Side-chain variants of a nanobody against a DUF4939 domain

The site on this DUF4939 domain-containing protein from Colubroidea posed a mixed chemical problem. Its largely helical surface combined hydrophobic side chains with acidic and amide groups, so a binder had to cover nonpolar patches while compensating any polar groups it removed from water.

Target sequence: MDQLRADNAQLSQQVALLTAQVAQMQAACPHHKCPVAVPDKFDGSLAQFPAFFGQCHLYMSLWPVDFPTDQDKVGFLISLLSGSAARWATPLLTQPNQVLDNYGEFCCQFRAMFEDPV

Starting nanobody: AVQLQASGGGFVQPGGSLRLSCAASGFRISHFNMGWFRQAPGKEREFVSAIGILGDSTYYADSVKGRFTISRDNSKNTVYLQMNSLRAEDTATYYCARLRNSVNLGDITPSDVDVWGQGTQVTVSS

The two are predicted to dock like this:
Amino acid sequence: MDQLRADNAQLSQQVALLTAQVAQMQAACPHHKCPVAVPDKFDGSLAQFPAFFGQCHLYMSLWPVDFPTDQDKVGFLISLLSGSAARWATPLLTQPNQVLDNYGEFCCQFRAMFEDPV
Amino acid sequence: AVQLQASGGGFVQPGGSLRLSCAASGFRISHFNMGWFRQAPGKEREFVSAIGILGDSTYYADSVKGRFTISRDNSKNTVYLQMNSLRAEDTATYYCARLRNSVNLGDITPSDVDVWGQGTQVTVSS
Repeated sequence: MDQLRADNAQLSQQVALLTAQVAQMQAACPHHKCPVAVPDKFDGSLAQFPAFFGQCHLYMSLWPVDFPTDQDKVGFLISLLSGSAARWATPLLTQPNQVLDNYGEFCCQFRAMFEDPV
Repeated sequence: AVQLQASGGGFVQPGGSLRLSCAASGFRISHFNMGWFRQAPGKEREFVSAIGILGDSTYYADSVKGRFTISRDNSKNTVYLQMNSLRAEDTATYYCARLRNSVNLGDITPSDVDVWGQGTQVTVSS
């Protein structure tokens, strides 16, 4: 009993140390070879919406490890908003809104606001 | 695995300074609202500071405004809390946190936390 508890304590410490080391490596190298820049911020211009939206999808496709959840994808797009687009997004961030948990629904509302009709 | 590793705590005299760090793994901090909470012995965790996704807006509890500064370095995936003019009442365990996307940034509570980090102890004593 006591030897098994000592062995478990040692193994748990080794796991914690290795986990911290992996976390440090991931934080230091979040991107690998491709030098694709983060997309420019989007200010709500309808003319620039297709380029912005396409650039975001290209970026996410190149670093899929950084976008494991819909929350990551939605947060990424919101982090790039400015001007009238930021003003549109503000109520989403200050009230409970399940749209922020669903990338498809977020994109639907985003396109409805800024994509040209037809 | 999503993890937050807080560090930088210690013993400091009143009026002193400390800088806390919170290294994130398993997600990009730039995609989330991030924050700091603290818990003094016998008390509940209380909000200290947050930095938002939109424009890196910053938020502070009234008790720390003007003394603490939250920041983040997205390239290092790390959140910081610079604590200046420390007082005995700042003694607590400090926790880094990832907040829910739908948090009300005007009224942040522990129930808004999606992921808690391990705490780091800050002790301010004369």

All structures and effects on binding were computed, and none was tested experimentally. Residues were numbered sequentially along each chain, not by an antibody scheme. Each trial changed the best nanobody so far, termed the incumbent, and was compared with it.

Trial 1. When H31Y and N101W were introduced, the predicted result was severely impaired binding. In CDR1, H31 had lain against target D66, F67, D72, G75 and F76 and hydrogen-bonded to D72. In CDR3, N101 had touched target Q71 and L100 and hydrogen-bonded to the L100 backbone. The variant could not be placed reliably, so its contacts offered no explanation.

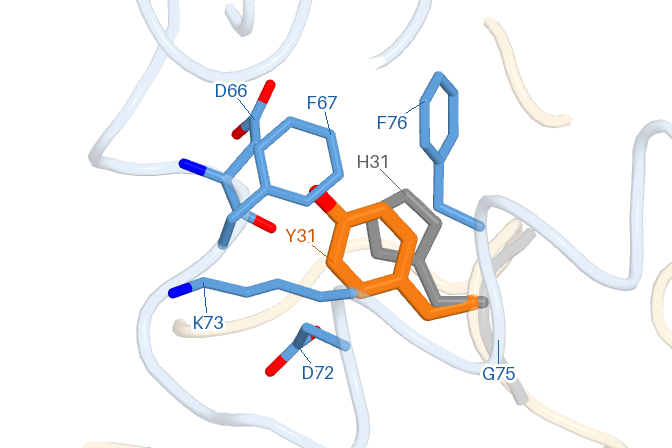
H31Y is overlaid on the incumbent's pose near target D66, F67, D72 and F76, with the old side chain gray, the new one orange and target residues blue. Each close-up shows one of several predicted models, with close polar atoms joined by dashes; the description keeps to bonds found in a majority of the models.

Trial 2. Checked computationally, L54Y looked like a major downgrade. This CDR2 leucine had rested among target I78, L81, A86 and L93, and no dependable binding arrangement emerged with tyrosine. Its larger, hydroxyl-bearing ring probably did not fit that nonpolar patch.

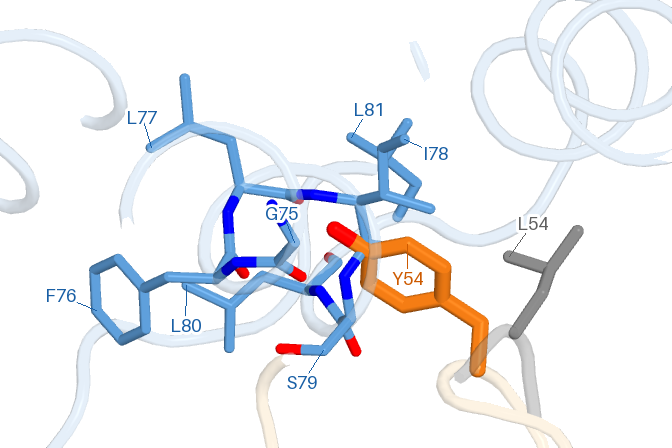
L54Y is overlaid on the incumbent's pose near target I78, S79 and L81.

Trial 3. The combined effect of H31Y, F32K and N101F was to lower predicted affinity. Y31 kept most of the histidine's packing but hydrogen-bonded to the target D66 backbone instead of D72. K32 exchanged packing against target Q71 and D72 for a salt bridge to D72. F101 covered target Q71, V74, G75 and L100 without the former backbone bond. The nanobody also shifted, and no single change could be blamed.

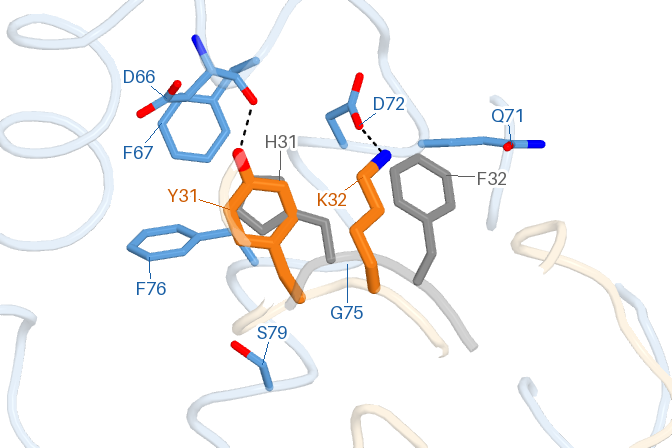
H31Y and F32K are shown with target D66, F67, Q71, D72 and F76.

Trial 4. In this binder, F32Y improved predicted binding. The CDR1 ring still lay against target Q71 and D72, while the added hydroxyl allowed a hydrogen bond to D72. Binder I53 also gained contact with target L93. Tyrosine probably helped by giving the acidic residue a partner without sacrificing aromatic packing. The change was carried forward.

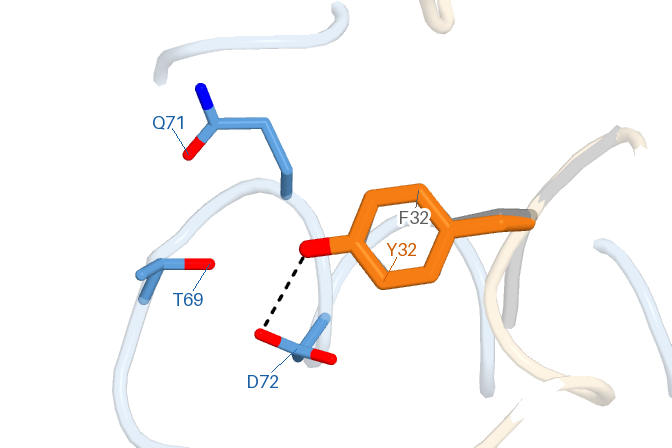
F32Y is shown with target T69, Q71 and D72.

Trial 5. Against the target, the form with I53L and L105P was predicted to perform better than the incumbent. L53 kept contact with target G75 and I78 but lost L93. P105, in CDR3, met target T94, whereas the leucine had lacked a consistent partner. Binder S102 gained a hydrogen bond to the target Q95 backbone, and the backbones of binder V103 and target L93 became hydrogen-bonded. Proline may have steadied the loop, although neither change was tested alone. Both were retained.

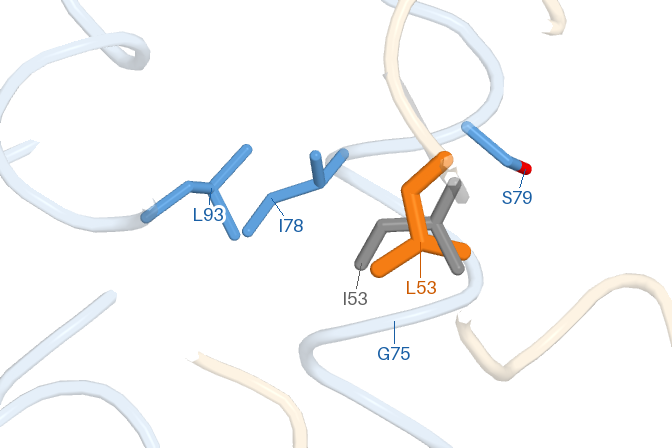
I53L is shown with target G75, I78, S79 and L93.

Trial 6. With G55Y, N101G and V103A introduced, the computed verdict was a large impairment. Y55 reached target S82 and A86 and hydrogen-bonded to the G83 backbone, whereas glycine had only grazed target K41. However, G101 and A103 made only glancing contacts, and the hydrogen bonds from CDR3 to the target backbone at L93, Q95 and L100 disappeared. The smaller residues may have loosened the loop, outweighing the new CDR2 contacts.

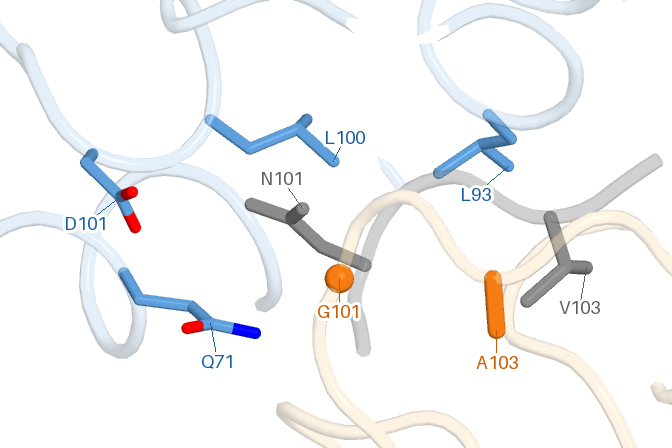
N101G and V103A are shown with target Q71, L93 and L100.

Trial 7. Modelled together, I29V, H31I and N101L looked roughly neutral. Neither residue at position 29 engaged the target consistently. I31 lay against target D72, G75 and F76 but lost the histidine's contact with F67 and its hydrogen bonds to D66 and D72. L101 traded the bond to the target L100 backbone for wider packing across Q71, V74, G75 and L100. Binder R28 gained a salt bridge to target D66, plus packing and a hydrogen bond with Y59, while binder L54 left target A89 and T90. Gains and losses may have cancelled, and the incumbent stayed.

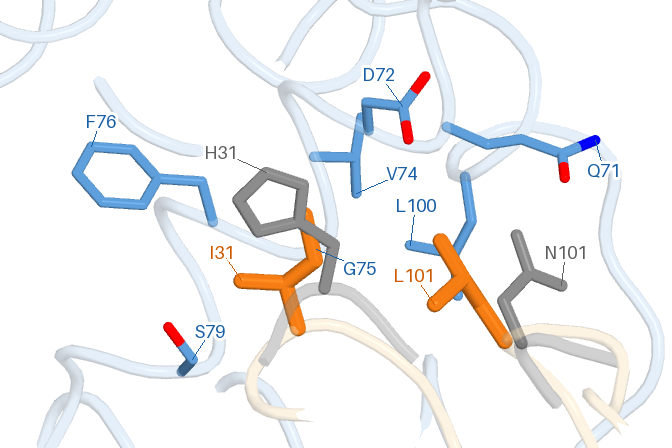
H31I and N101L are shown with target Q71, D72, V74, F76 and L100.

Trial 8. The effect of H31Y, N101M and S102T was to raise predicted affinity. Y31 covered target F67, D72, G75 and F76 without the histidine's hydrogen bonds. M101 gave up the bond to the target L100 backbone and lay along Q71, V74 and L100, a surface plausibly suited to a flexible nonpolar chain. T102 hydrogen-bonded to the target backbone at L92 instead of Q95 and extended its packing from L93 to T94 and Q95. Elsewhere, binder Y32 gained contact with target Q71 and a bond to the D72 backbone, binder L53 reached target L93, and binder L54 left target A89 and T90. All three changes were carried forward, with their separate contributions unresolved.

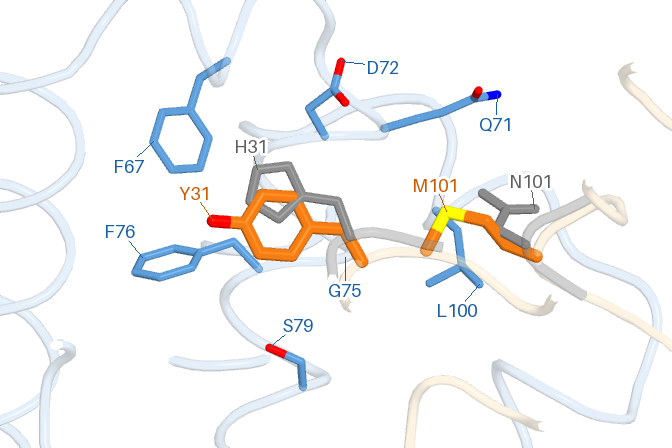
H31Y and N101M are shown with target F67, Q71, D72, F76 and L100.

Trial 9. In this binder, R28H, L54S and M101I sharply reduced predicted binding. R28 had touched target D66, L54 had occupied the patch around target I78 and L81, and M101 had reached target V74 and L100. The variant had no reliable placement. Putting a small polar serine on the leucine's hydrophobic patch was a plausible cause, but the other changes could not be excluded.

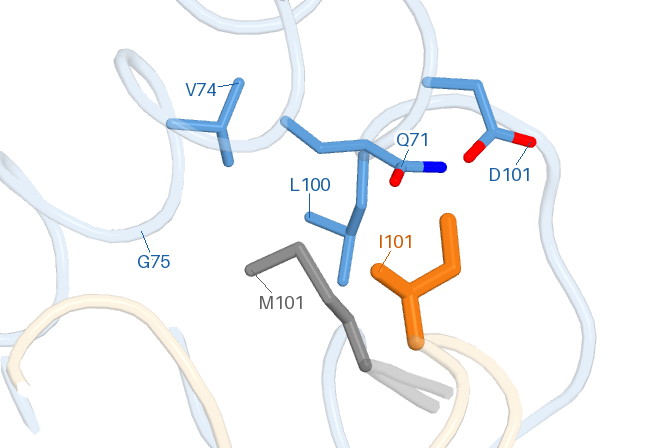
M101I is overlaid on the incumbent's pose near target Q71, V74 and L100.

Trial 10. The form with Y32S and V103I was predicted to perform far worse than the incumbent. S32 kept neither the tyrosine's packing against target Q71 and D72 nor its hydrogen bonds to D72, and binder L53 lost target L93. I103 preserved the backbone bond to target L93. Serine's short reach was therefore the likelier cause, although it was not tested alone.

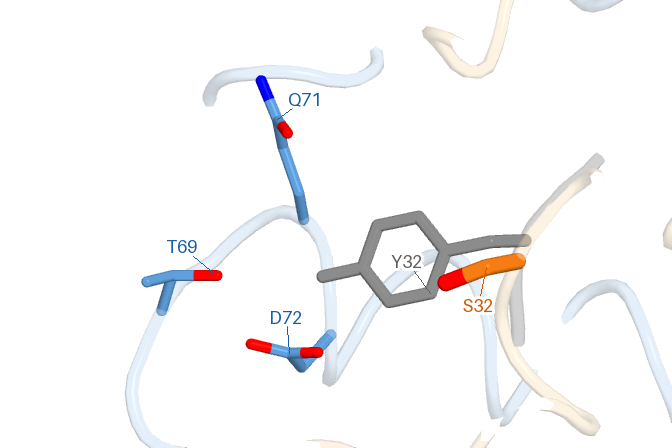
Y32S is shown with target T69, Q71 and D72.

Trial 11. When Y31L was introduced, the prediction was a severe loss of binding. Tyrosine had spanned target F67, D72, G75 and F76, whereas the leucine variant could not be positioned with confidence. Hydrophobicity alone appeared insufficient, perhaps because a flat ring fitted better over the glycine and beside the phenylalanines.

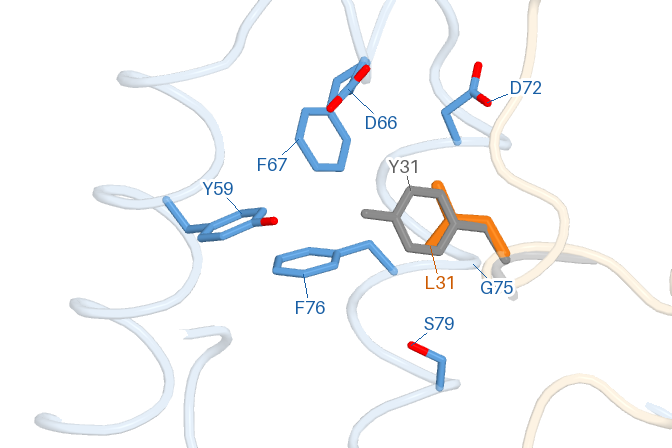
Y31L is overlaid on the incumbent's pose near target F67, D72, G75 and F76.

Trial 12. Assessed computationally, M101Q, V103T and P105H looked like a large downgrade. Q101 hydrogen-bonded to the target Q71 backbone and still touched L100, but no longer V74. T103 kept the backbone bond to target L93, and H105 still met target T94. Binder L53 lost target G75 and L93, and binder T102 lost its bond to target L92. Greater polarity or removal of the proline's constraint may have disturbed the fit.

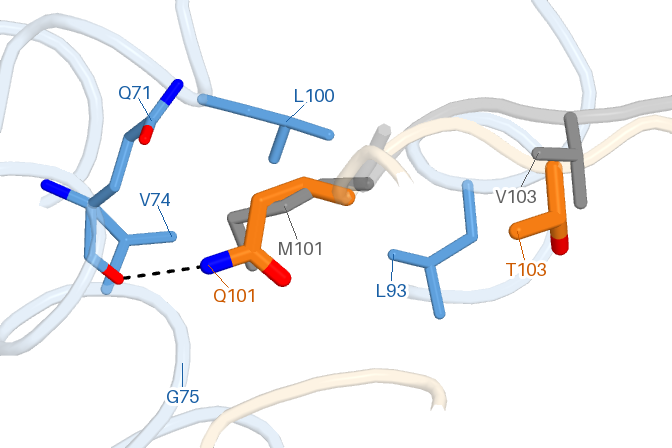
M101Q and V103T are shown with target Q71, V74, L93 and L100.

Trial 13. The effect of Y31I was to lower predicted affinity greatly. Isoleucine retained target D72, G75 and F76 but did not reach F67. Binder Y32 lost its bond to the target D72 backbone, and binder M101 exchanged target V74 for G75. A new salt bridge from binder R28 to target D66 did not compensate. The result supported a preference for a ring here and suggested that accompanying changes, or the comparison with histidine, had masked isoleucine's cost in trial 7.

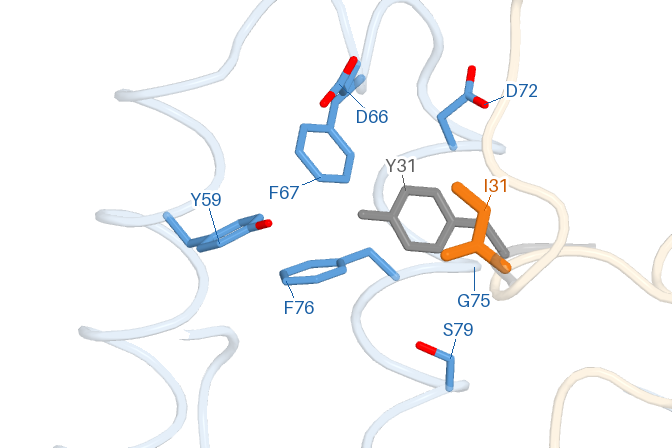
Y31I is shown with target D66, F67, D72, G75 and F76.

Trial 14. In this binder, Y32K and V103W strongly reduced predicted binding. K32 replaced the tyrosine's packing and hydrogen bonds with a salt bridge to target D72. W103 merely brushed target L93 and T94 and lacked the valine's backbone bond. Binder L54 gained target T90, but binder L53, M101 and T102 lost their links to target L93, V74 and L92, respectively. As in trial 3, a charge pair did not ensure a gain, though the bulky tryptophan may also have displaced CDR3.

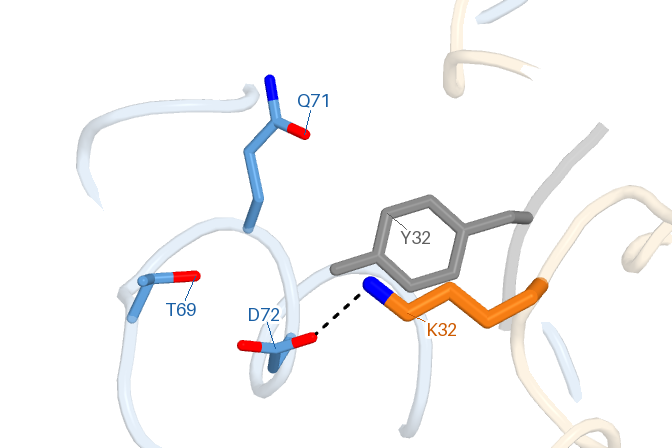
Y32K is shown with target T69, Q71 and D72.

Trial 15. Against the target, the T102S form was predicted to perform on a par with the incumbent. Serine kept contact with target L93 but lost the packing against T94 and Q95 and the bond to the L92 backbone. Those contacts apparently added little, implying that the gain in trial 8 came mainly from H31Y, N101M or both. Threonine was retained.

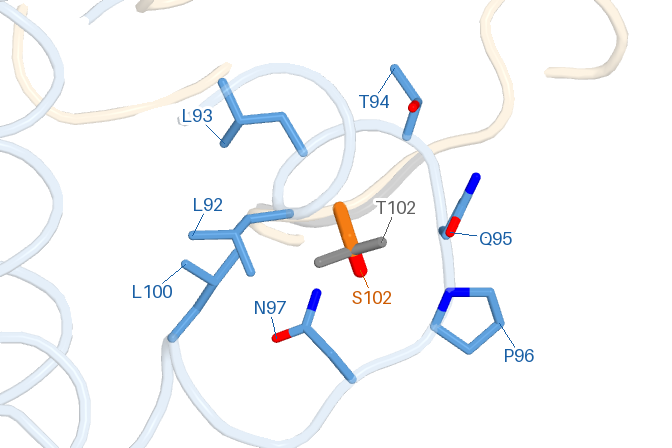
T102S is shown with target L92, L93, T94 and Q95.

The best design overall was that of trial 8, carrying H31Y, F32Y, I53L, N101M, S102T and L105P. Its interface was modelled with confidence, and it was predicted to bind far better than the starting nanobody.

Final sequence: AVQLQASGGGFVQPGGSLRLSCAASGFRISYYNMGWFRQAPGKEREFVSAIGLLGDSTYYADSVKGRFTISRDNSKNTVYLQMNSLRAEDTATYYCARLRMTVNPGDITPSDVDVWGQGTQVTVSS

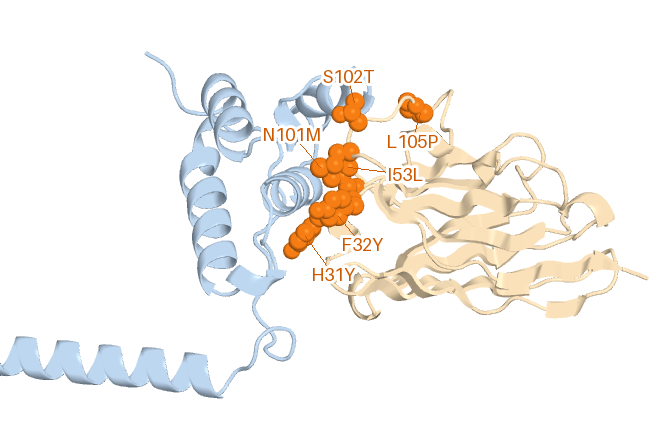
The final complex is shown with the target pale blue, the binder pale orange and the side chains that differ from the start as orange spheres.

In CDR1, the predictions favored neighboring aromatic residues. Binder position 31 was best served by a ring against target F67, G75 and F76, and position 32 by a tyrosine that both covered and hydrogen-bonded to target D72. In CDR2, they favored leucine at position 54, on the nonpolar patch of target I78, L81, A86 and L93. Single changes supported each of these preferences.

Evidence from combined changes pointed less firmly to a flexible nonpolar residue such as methionine at binder position 101, beside target V74 and L100, and to leucine at 53 with proline at 105. The favored CDR3 held the backbone of V103 against that of target L93, while position 102 accepted serine or threonine. The predictions argued against branched aliphatic residues in place of binder Y31 and against tyrosine at 54. More tentatively, they disfavored lysine or serine at 32, serine at 54, and combinations that broke the hydrogen bonds between CDR3 and the target backbone around L93.